# Fitting a nanobody to a MarR family regulator

How do you grip a surface where greasy side chains sit among charged ones? This site on a MarR family DNA-binding transcriptional regulator from Bacillota mixes leucines and isoleucines with glutamates and an arginine, across helices and their adjoining loops. A binder has to cover the nonpolar parts without stranding polar groups away from water.

The target sequence: MQGLLQRFFSLHRPLLSKLNELLGEYNLSYSLWQVILYLKNNQPSSLVDIANYYDIEKPSITRRVHRLEEGLIVKTISGKDRREKIIELTEIGEELYKVCRERITELENNVVRDISENDQISTFETLTKIQKNITNEKEI

The starting binder, a 115-residue nanobody: QVQLVESGGGLVQAGGSLRLSCAASGFRYRILIMYWYRQAPGKEREWVAAIMGYLIFAEYADSVKGRFTISRDNAKNTVYLQMNSLKPEDTAVYYCYVWGYDGYWGQGTQVTVSA

Predicted complex (target, then binder):
């Protein structure tokens, strides 16, 4: 497929820029949002789990989580294991997610306007398959 | 220039009331969450209350639930803390805080509750 990578990268950067602009209105960045989003779908969670999911170095996740703890967006719910810090969203964090999710959904709807539901579904499924090919996940 | 200015502190007898204000200015973005913290002598700074948006969502530390009410005037970018049924244990410097890329603290206002 000629030009697929160039098309993907030319799409990725402007989308990320728009997301950071939107999230910046709420004192967030995409990097902080990634932690909130992961927790919404997978809490309670360890920092190692978050780092592995995004393929990001643990010190970076640790700094993001610490930043979110300062805002009472995230809390530690277990610290008895000296190697494990288990976290989840606070009620403030859950409400912040809802507000930001609504705004991000508005952006998503605008981005895909005039694109059929079938094409959107097909695109989502195709991107999922491409991700598996990149990570060398076993087929099936 | 970003500023958080607290006011309304003072000396009050136990069982009394005070209303604190924090005016925020100089921010180039919408302030989504505003907080009150307090610090008693010899203790760590502790969270008291937070408000997000226009009176839709507020949370409180257990030690102040039912006695303190946080509110916000979005047009003035000002947060208030109504403190009722004050106890000597509420004696502290009260700080306004705005979370974001960089956290911003006010200078603090002293609340003293006498027995």
């Amino acid at each position: 497929m000629q030009g697929l990578l160039q098309r993907f990268f030319s799409l990725h950067r402007p989308l990320l820029s728009k997301l950071n602009e939107l999230l910046g209105e709420y004192n967030l960045s995409y990097s902080l949002w990634q932690v909130i989003l992961y927790l919404k779908n997978n809490q309670p969670s360890s920092l190692v789990d978050i780092a592995n999911y995004y393929d990001i170095e643990k010190p970076s996740i640790t700094r993001r989580v610490h930043r979110l703890e300062e805002g009472l967006i995230v809390k530690t719910i277990s610290g008895k294991d000296r190697r494990e810090k288990i976290i989840e969203l606070t009620e403030i964090g859950e409400e912040l997610y809802k507000v930001c999710r609504e705004r991000i959904t508005e952006l998503e709807n605008n981005v895909v306007r005039d694109i059929s539901e079938n094409d959107q579904i097909s695109t989502f499924e195709t991107l999922t398959k491409i991700q598996k090919n990149i990570t060398n996940e076993k087929e099936i | 220039q970003v500023q958080l200015v607290e006011s309304g502190g003072g000396l009050v007898q136990a069982g009394g009331s005070l209303r604190l204000s924090c005016a925020a200015s100089g921010f180039r973005y919408r302030i989504l969450i505003m907080y009150w913290y307090r610090q008693a002598p010899g203790k760590e700074r502790e969270w008291v209350a937070a408000i997000m948006g226009y009176l839709i969502f507020a949370e409180y530390a257990d030690s102040v639930k039912g006695r303190f009410t946080i509110s916000r005037d979005n047009a003035k970018n000002t947060v208030y803390l109504q403190m009722n049924s004050l106890k000597p244990e509420d004696t502290a410097v009260y700080y306004c805080y705005v979370w974001g890329y960089d956290g911003y603290w006010g200078q603090g206002t002293q609340v003293t509750v006498s027995a």

All structures and outcomes here are computed rather than measured, so real binding may differ. Numbering runs sequentially along each chain, without an antibody scheme. A script picks each swap and applies it to the baseline, the best design so far.

## CDR3 and the surface around target R67

The first candidate is W99E, in the binder's CDR3 loop. Predicted outcome: a large loss of affinity. The tryptophan lies against target N27, L28, L32, R67, L68, E70, G71 and I73, and hydrogen-bonds to the backbone of R67. With glutamate, no reliable bound arrangement emerges. A small, charged side chain is probably a poor substitute for a broad ring among these nonpolar groups.

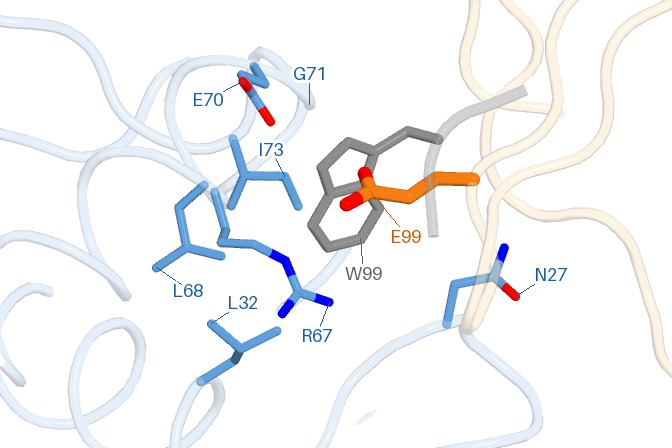
W99E, with the old side chain in gray, the new one in orange, and target residues including L32, R67, L68 and I73 in blue. These views use one predicted model apiece and draw its polar contacts as dashes; the description keeps to bonds found in a majority of the models.

With G100A, predicted affinity exceeds the baseline's. Glycine's backbone hydrogen bond to target R67 gives way to alanine resting against target N27. Binder W99 lets go of N27, while binder R30 and L32 gain backbone hydrogen bonds to it, and R30 also bonds to the backbone of target E25. The added methyl may help neighboring loops settle around N27. G100A joins the baseline.

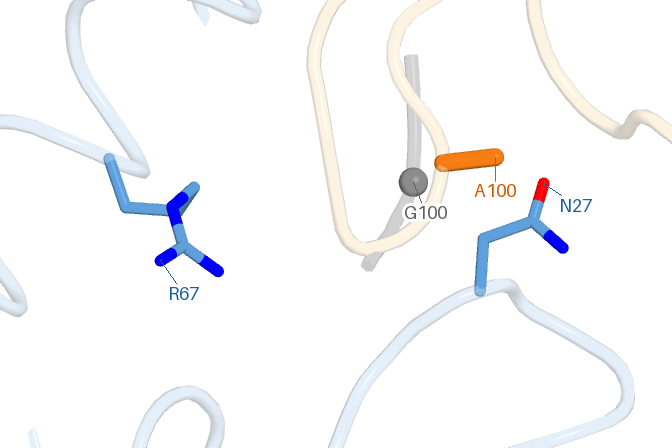
G100A beside target N27 and R67.

The call for Y97G: modelled binding is sharply down. Tyrosine leans on target E70 and hydrogen-bonds to its backbone, whereas glycine makes no lasting contact. Binder I33 gains some packing, but binder R30, L32 and W99 each lose a hydrogen bond, suggesting that the ring also supports the surrounding interface.

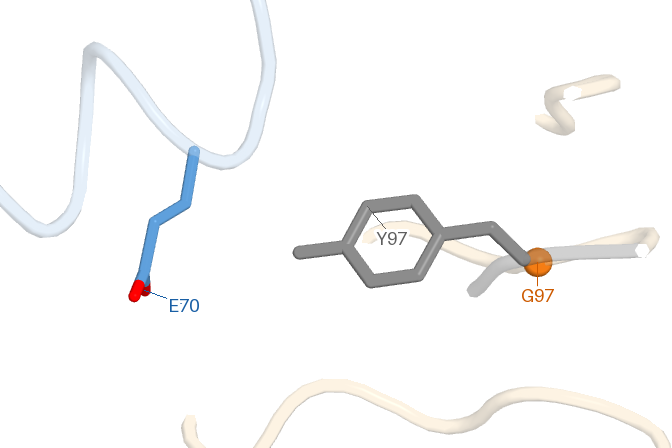
Y97G beside target E70.

## The loops around target N27

For L32P, in CDR1, the predicted outcome is a large loss of affinity. The binder's leucine touches target Y26 and makes a backbone hydrogen bond to N27. Proline touches both, but has no amide hydrogen to donate. That bond disappears, along with binder R30's bonds to target E25 and N27, and W99's renewed hold on N27 apparently cannot compensate.

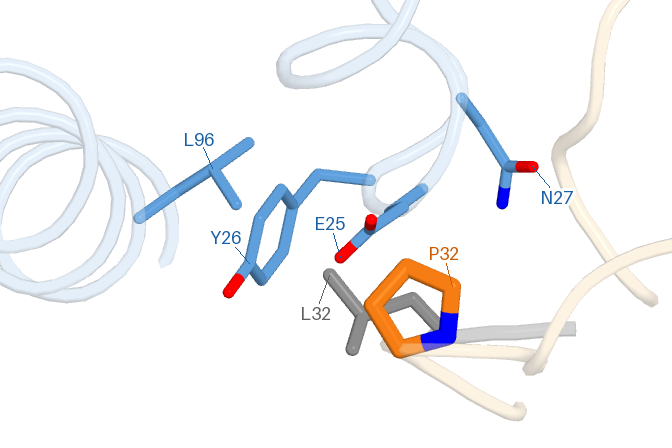
Binder L32P among target E25, Y26, N27 and L96.

The affinity expected from Y101E trails the baseline's. This CDR3 tyrosine contacts target N27 and hydrogen-bonds to the backbone of G24, while its own backbone bonds to R67. Glutamate merely grazes R67, and binder R30, L32 and A100 lose contacts with N27. The ring plausibly helps hold this cluster together.

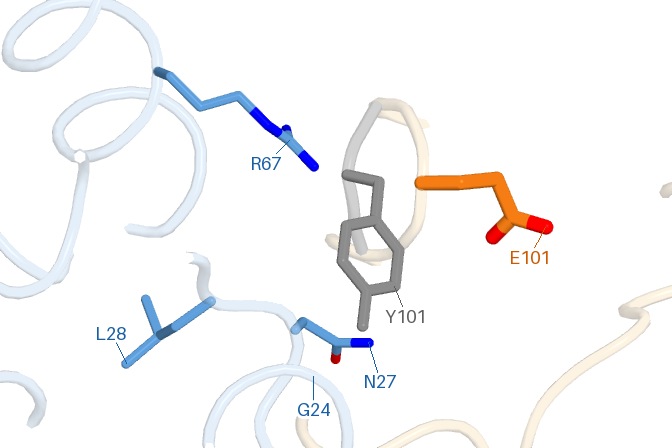
Y101E with target G24, N27, L28 and R67.

## CDR1 and CDR2, from target E25 to I92

For I33V, the call is that computed binding falls steeply. This CDR1 isoleucine only brushes target N27 and I92. Valine brushes I92 alone, and binder A100 loses its packing with N27. Such small contact changes do not explain so large a drop.

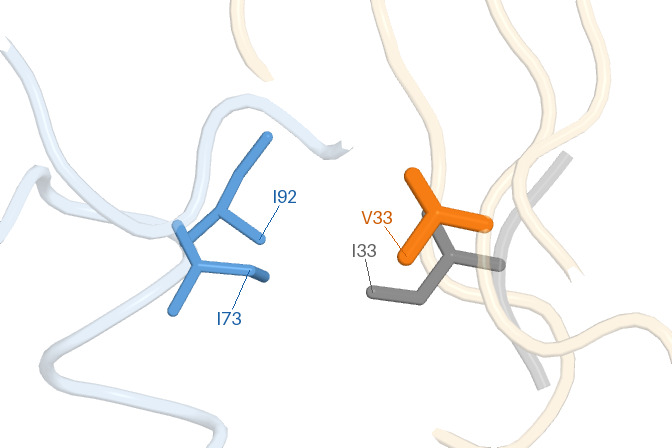
I33V near target I73 and I92.

Next is F57R, in CDR2. Predicted outcome: a loss of affinity. Phenylalanine covers target I92 and E95. Arginine keeps the E95 contact and forms a salt bridge with E91, but leaves I92. A charge pair competing with water may be worth less here than nonpolar packing.

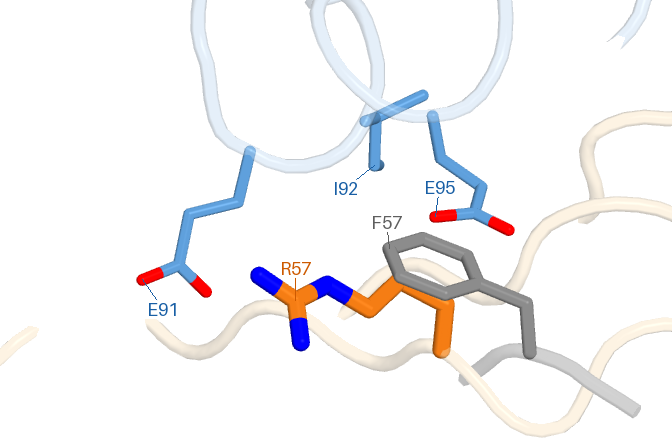
F57R with target E91, I92 and E95.

Back in CDR1, I31T gives a modelled affinity below the baseline's. Isoleucine hardly reaches target N27, while threonine meets E25 and Y26 and hydrogen-bonds to the E25 backbone. However, binder R30 loses its bonds to E25 and N27, and binder L32 comes off Y26. The new contacts seem to come at the neighbors' expense.

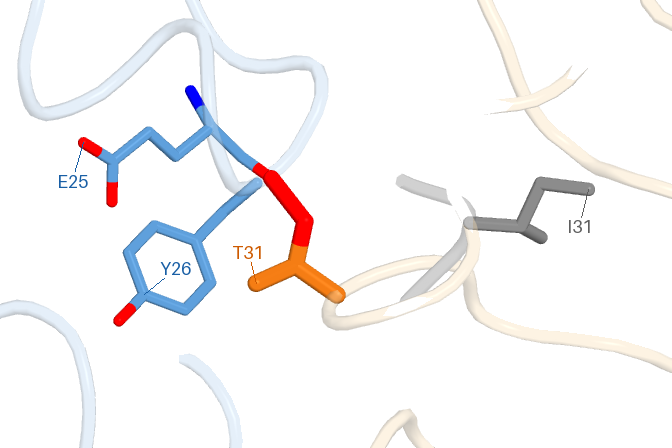
I31T near target E25 and Y26, with the old binder laid onto the new pose.

The call for I33L: predicted binding is up. Leucine sits against target I92, which isoleucine only skims, although binder E59 gives up its own contact there. The two side chains are isomers, so the likely benefit is shape: branching farther from the backbone may put the bulk where I92 can meet it. The baseline now carries G100A and I33L.

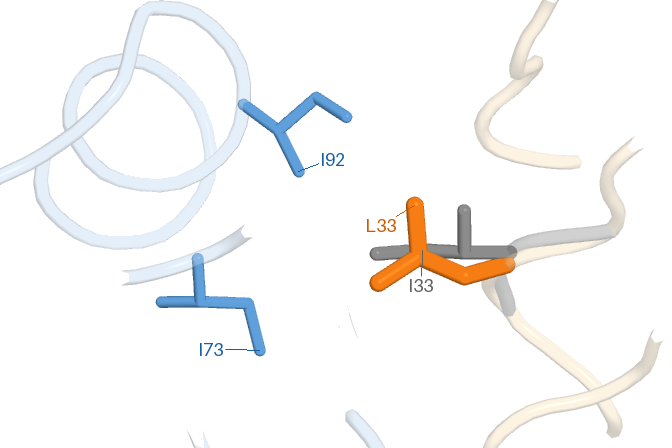
I33L near target I73 and I92.

## CDR1, from target Y26 to L72

L32P is tried on this updated baseline, and the predicted outcome is again a large loss of affinity. Proline contacts target Y26 and N27 but forfeits leucine's backbone bond to N27. Binder R30 trades its bond to the target E25 backbone for a salt bridge with that residue, and CDR3 picks up contacts. The missing N27 bond is common to both attempts, which points to a need for the backbone NH.

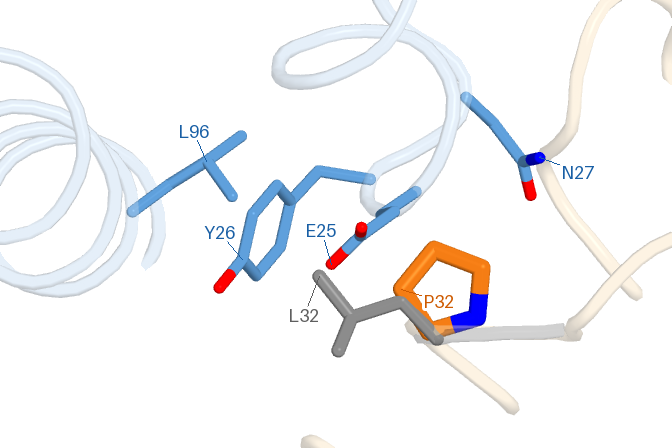
Binder L32P with target E25, Y26, N27 and L96.

With Y35N, computed affinity falls far short of the baseline's. Tyrosine lies across target G71 and L72 and hydrogen-bonds to the G71 backbone. Asparagine scarcely touches L72, and binder W99 and A100 lose contact with target L68 and N27, respectively. Asparagine can form hydrogen bonds, but seems too short to make this one.

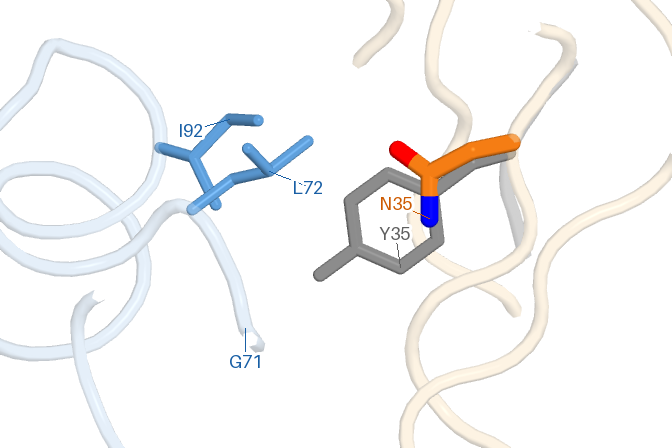
Y35N with target G71, L72 and I92.

For Y35I, the prediction is that binding goes down. Isoleucine preserves the packing with target G71 and L72 but cannot supply tyrosine's hydrogen bond. Binder L33 and E59 gain contacts, while Y97 loses its bond to target E70. Together, the swaps at position 35 suggest that both bulk and a far-reaching hydroxyl matter.

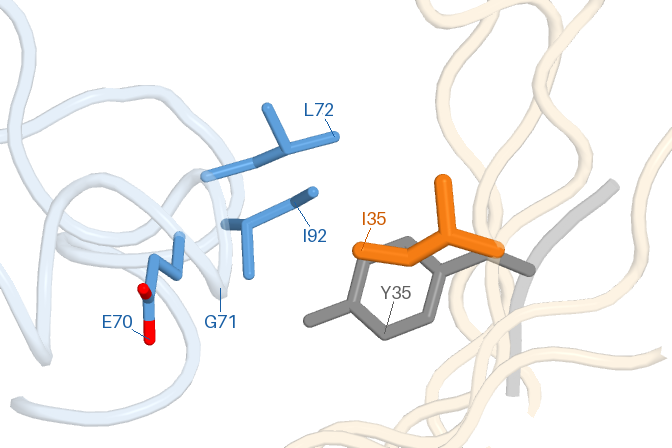
Y35I with target E70, G71, L72 and I92.

Now I31W. Predicted outcome: a large loss of affinity. Isoleucine only grazes target N27, and the much bigger tryptophan does no more than graze E25, Y26 and N27. As with threonine, binder R30 loses its hydrogen bonds and binder L32 leaves target Y26. Isoleucine's role may be to position those neighbors.

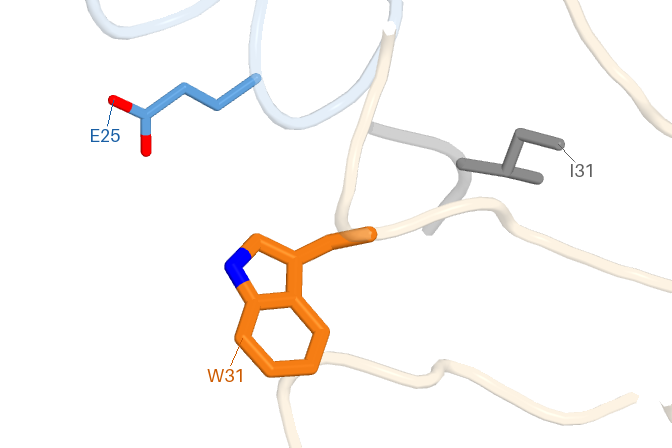
I31W near target E25, with the old binder laid onto the new pose.

The affinity predicted for L33P lags far behind the baseline's. Leucine rests on target I92, but with proline the binder cannot be placed with any confidence. Proline's constrained backbone may distort this stretch, though there are no dependable contacts to check that against.

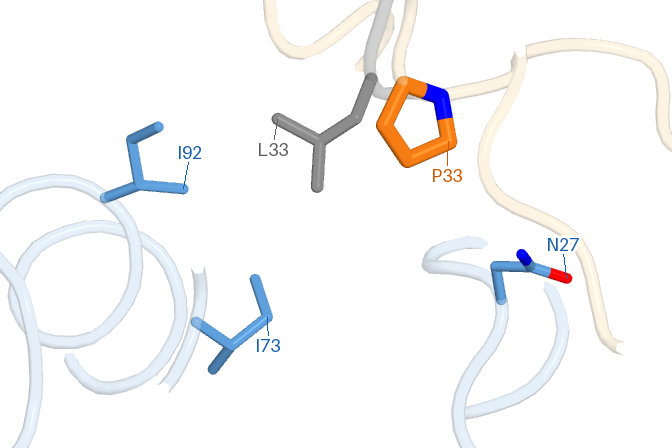
L33P with target N27, I73 and I92.

## Beside target E70 and I92

The call for G103N, in CDR3: expected binding is up. Glycine has no stable contact with the target, whereas asparagine hydrogen-bonds to target R67 and E70. Its amide can both accept and donate, which probably suits these oppositely charged neighbors. Binder E59 also regains contact with target I92. G103N is carried forward.

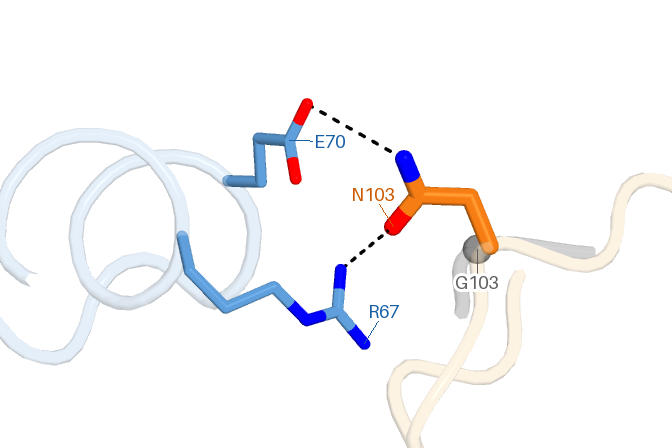
G103N beside target R67 and E70.

For L33F, in CDR1, the predicted outcome is a loss of affinity. Phenylalanine keeps leucine's contact with target I92 and adds L96, so the contacts alone do not account for the result. The rigid ring may fit the space less comfortably.

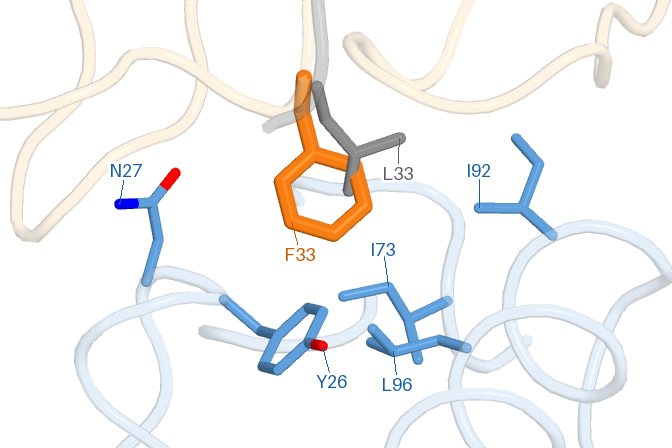
L33F among target Y26, N27, I73, I92 and L96.

## What this target wants

The best design combines G100A, I33L and G103N. It is predicted to bind far better than the starting nanobody, with a confidently modelled interface.

Its sequence: QVQLVESGGGLVQAGGSLRLSCAASGFRYRILLMYWYRQAPGKEREWVAAIMGYLIFAEYADSVKGRFTISRDNAKNTVYLQMNSLKPEDTAVYYCYVWAYDNYWGQGTQVTVSA

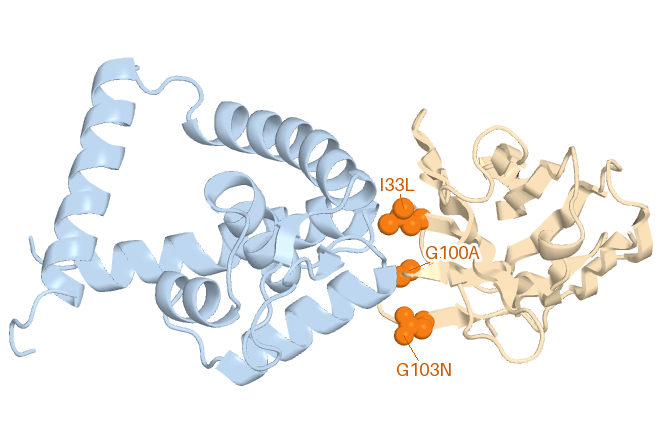
The whole final complex, with the target in pale blue, the binder in pale orange, and the side chains from I33L, G100A and G103N as orange spheres.

The predictions favor an aromatic anchor, binder W99, against the patch formed by target L28, L32, L68 and I73. Around it they favor tyrosines at binder positions 35, 97 and 101, long enough to hydrogen-bond to the target backbone at G71, E70 and G24. Alanine is preferred to glycine at binder position 100, beside target N27, and asparagine to glycine at 103, where it links target R67 and E70.

Near target I92, the predicted preference is for nonpolar side chains of a particular shape: phenylalanine at binder position 57, and leucine at 33 over β-branched or aromatic alternatives. Keeping binder I31 and L32 appears to preserve CDR1's hydrogen bonds to target E25 and N27.

The predictions disfavor proline at binder positions 32 and 33, charged replacements for the rings at 57, 99 and 101, and smaller residues at 35 and 97. They also suggest judging any new contact by what it costs the residues around it.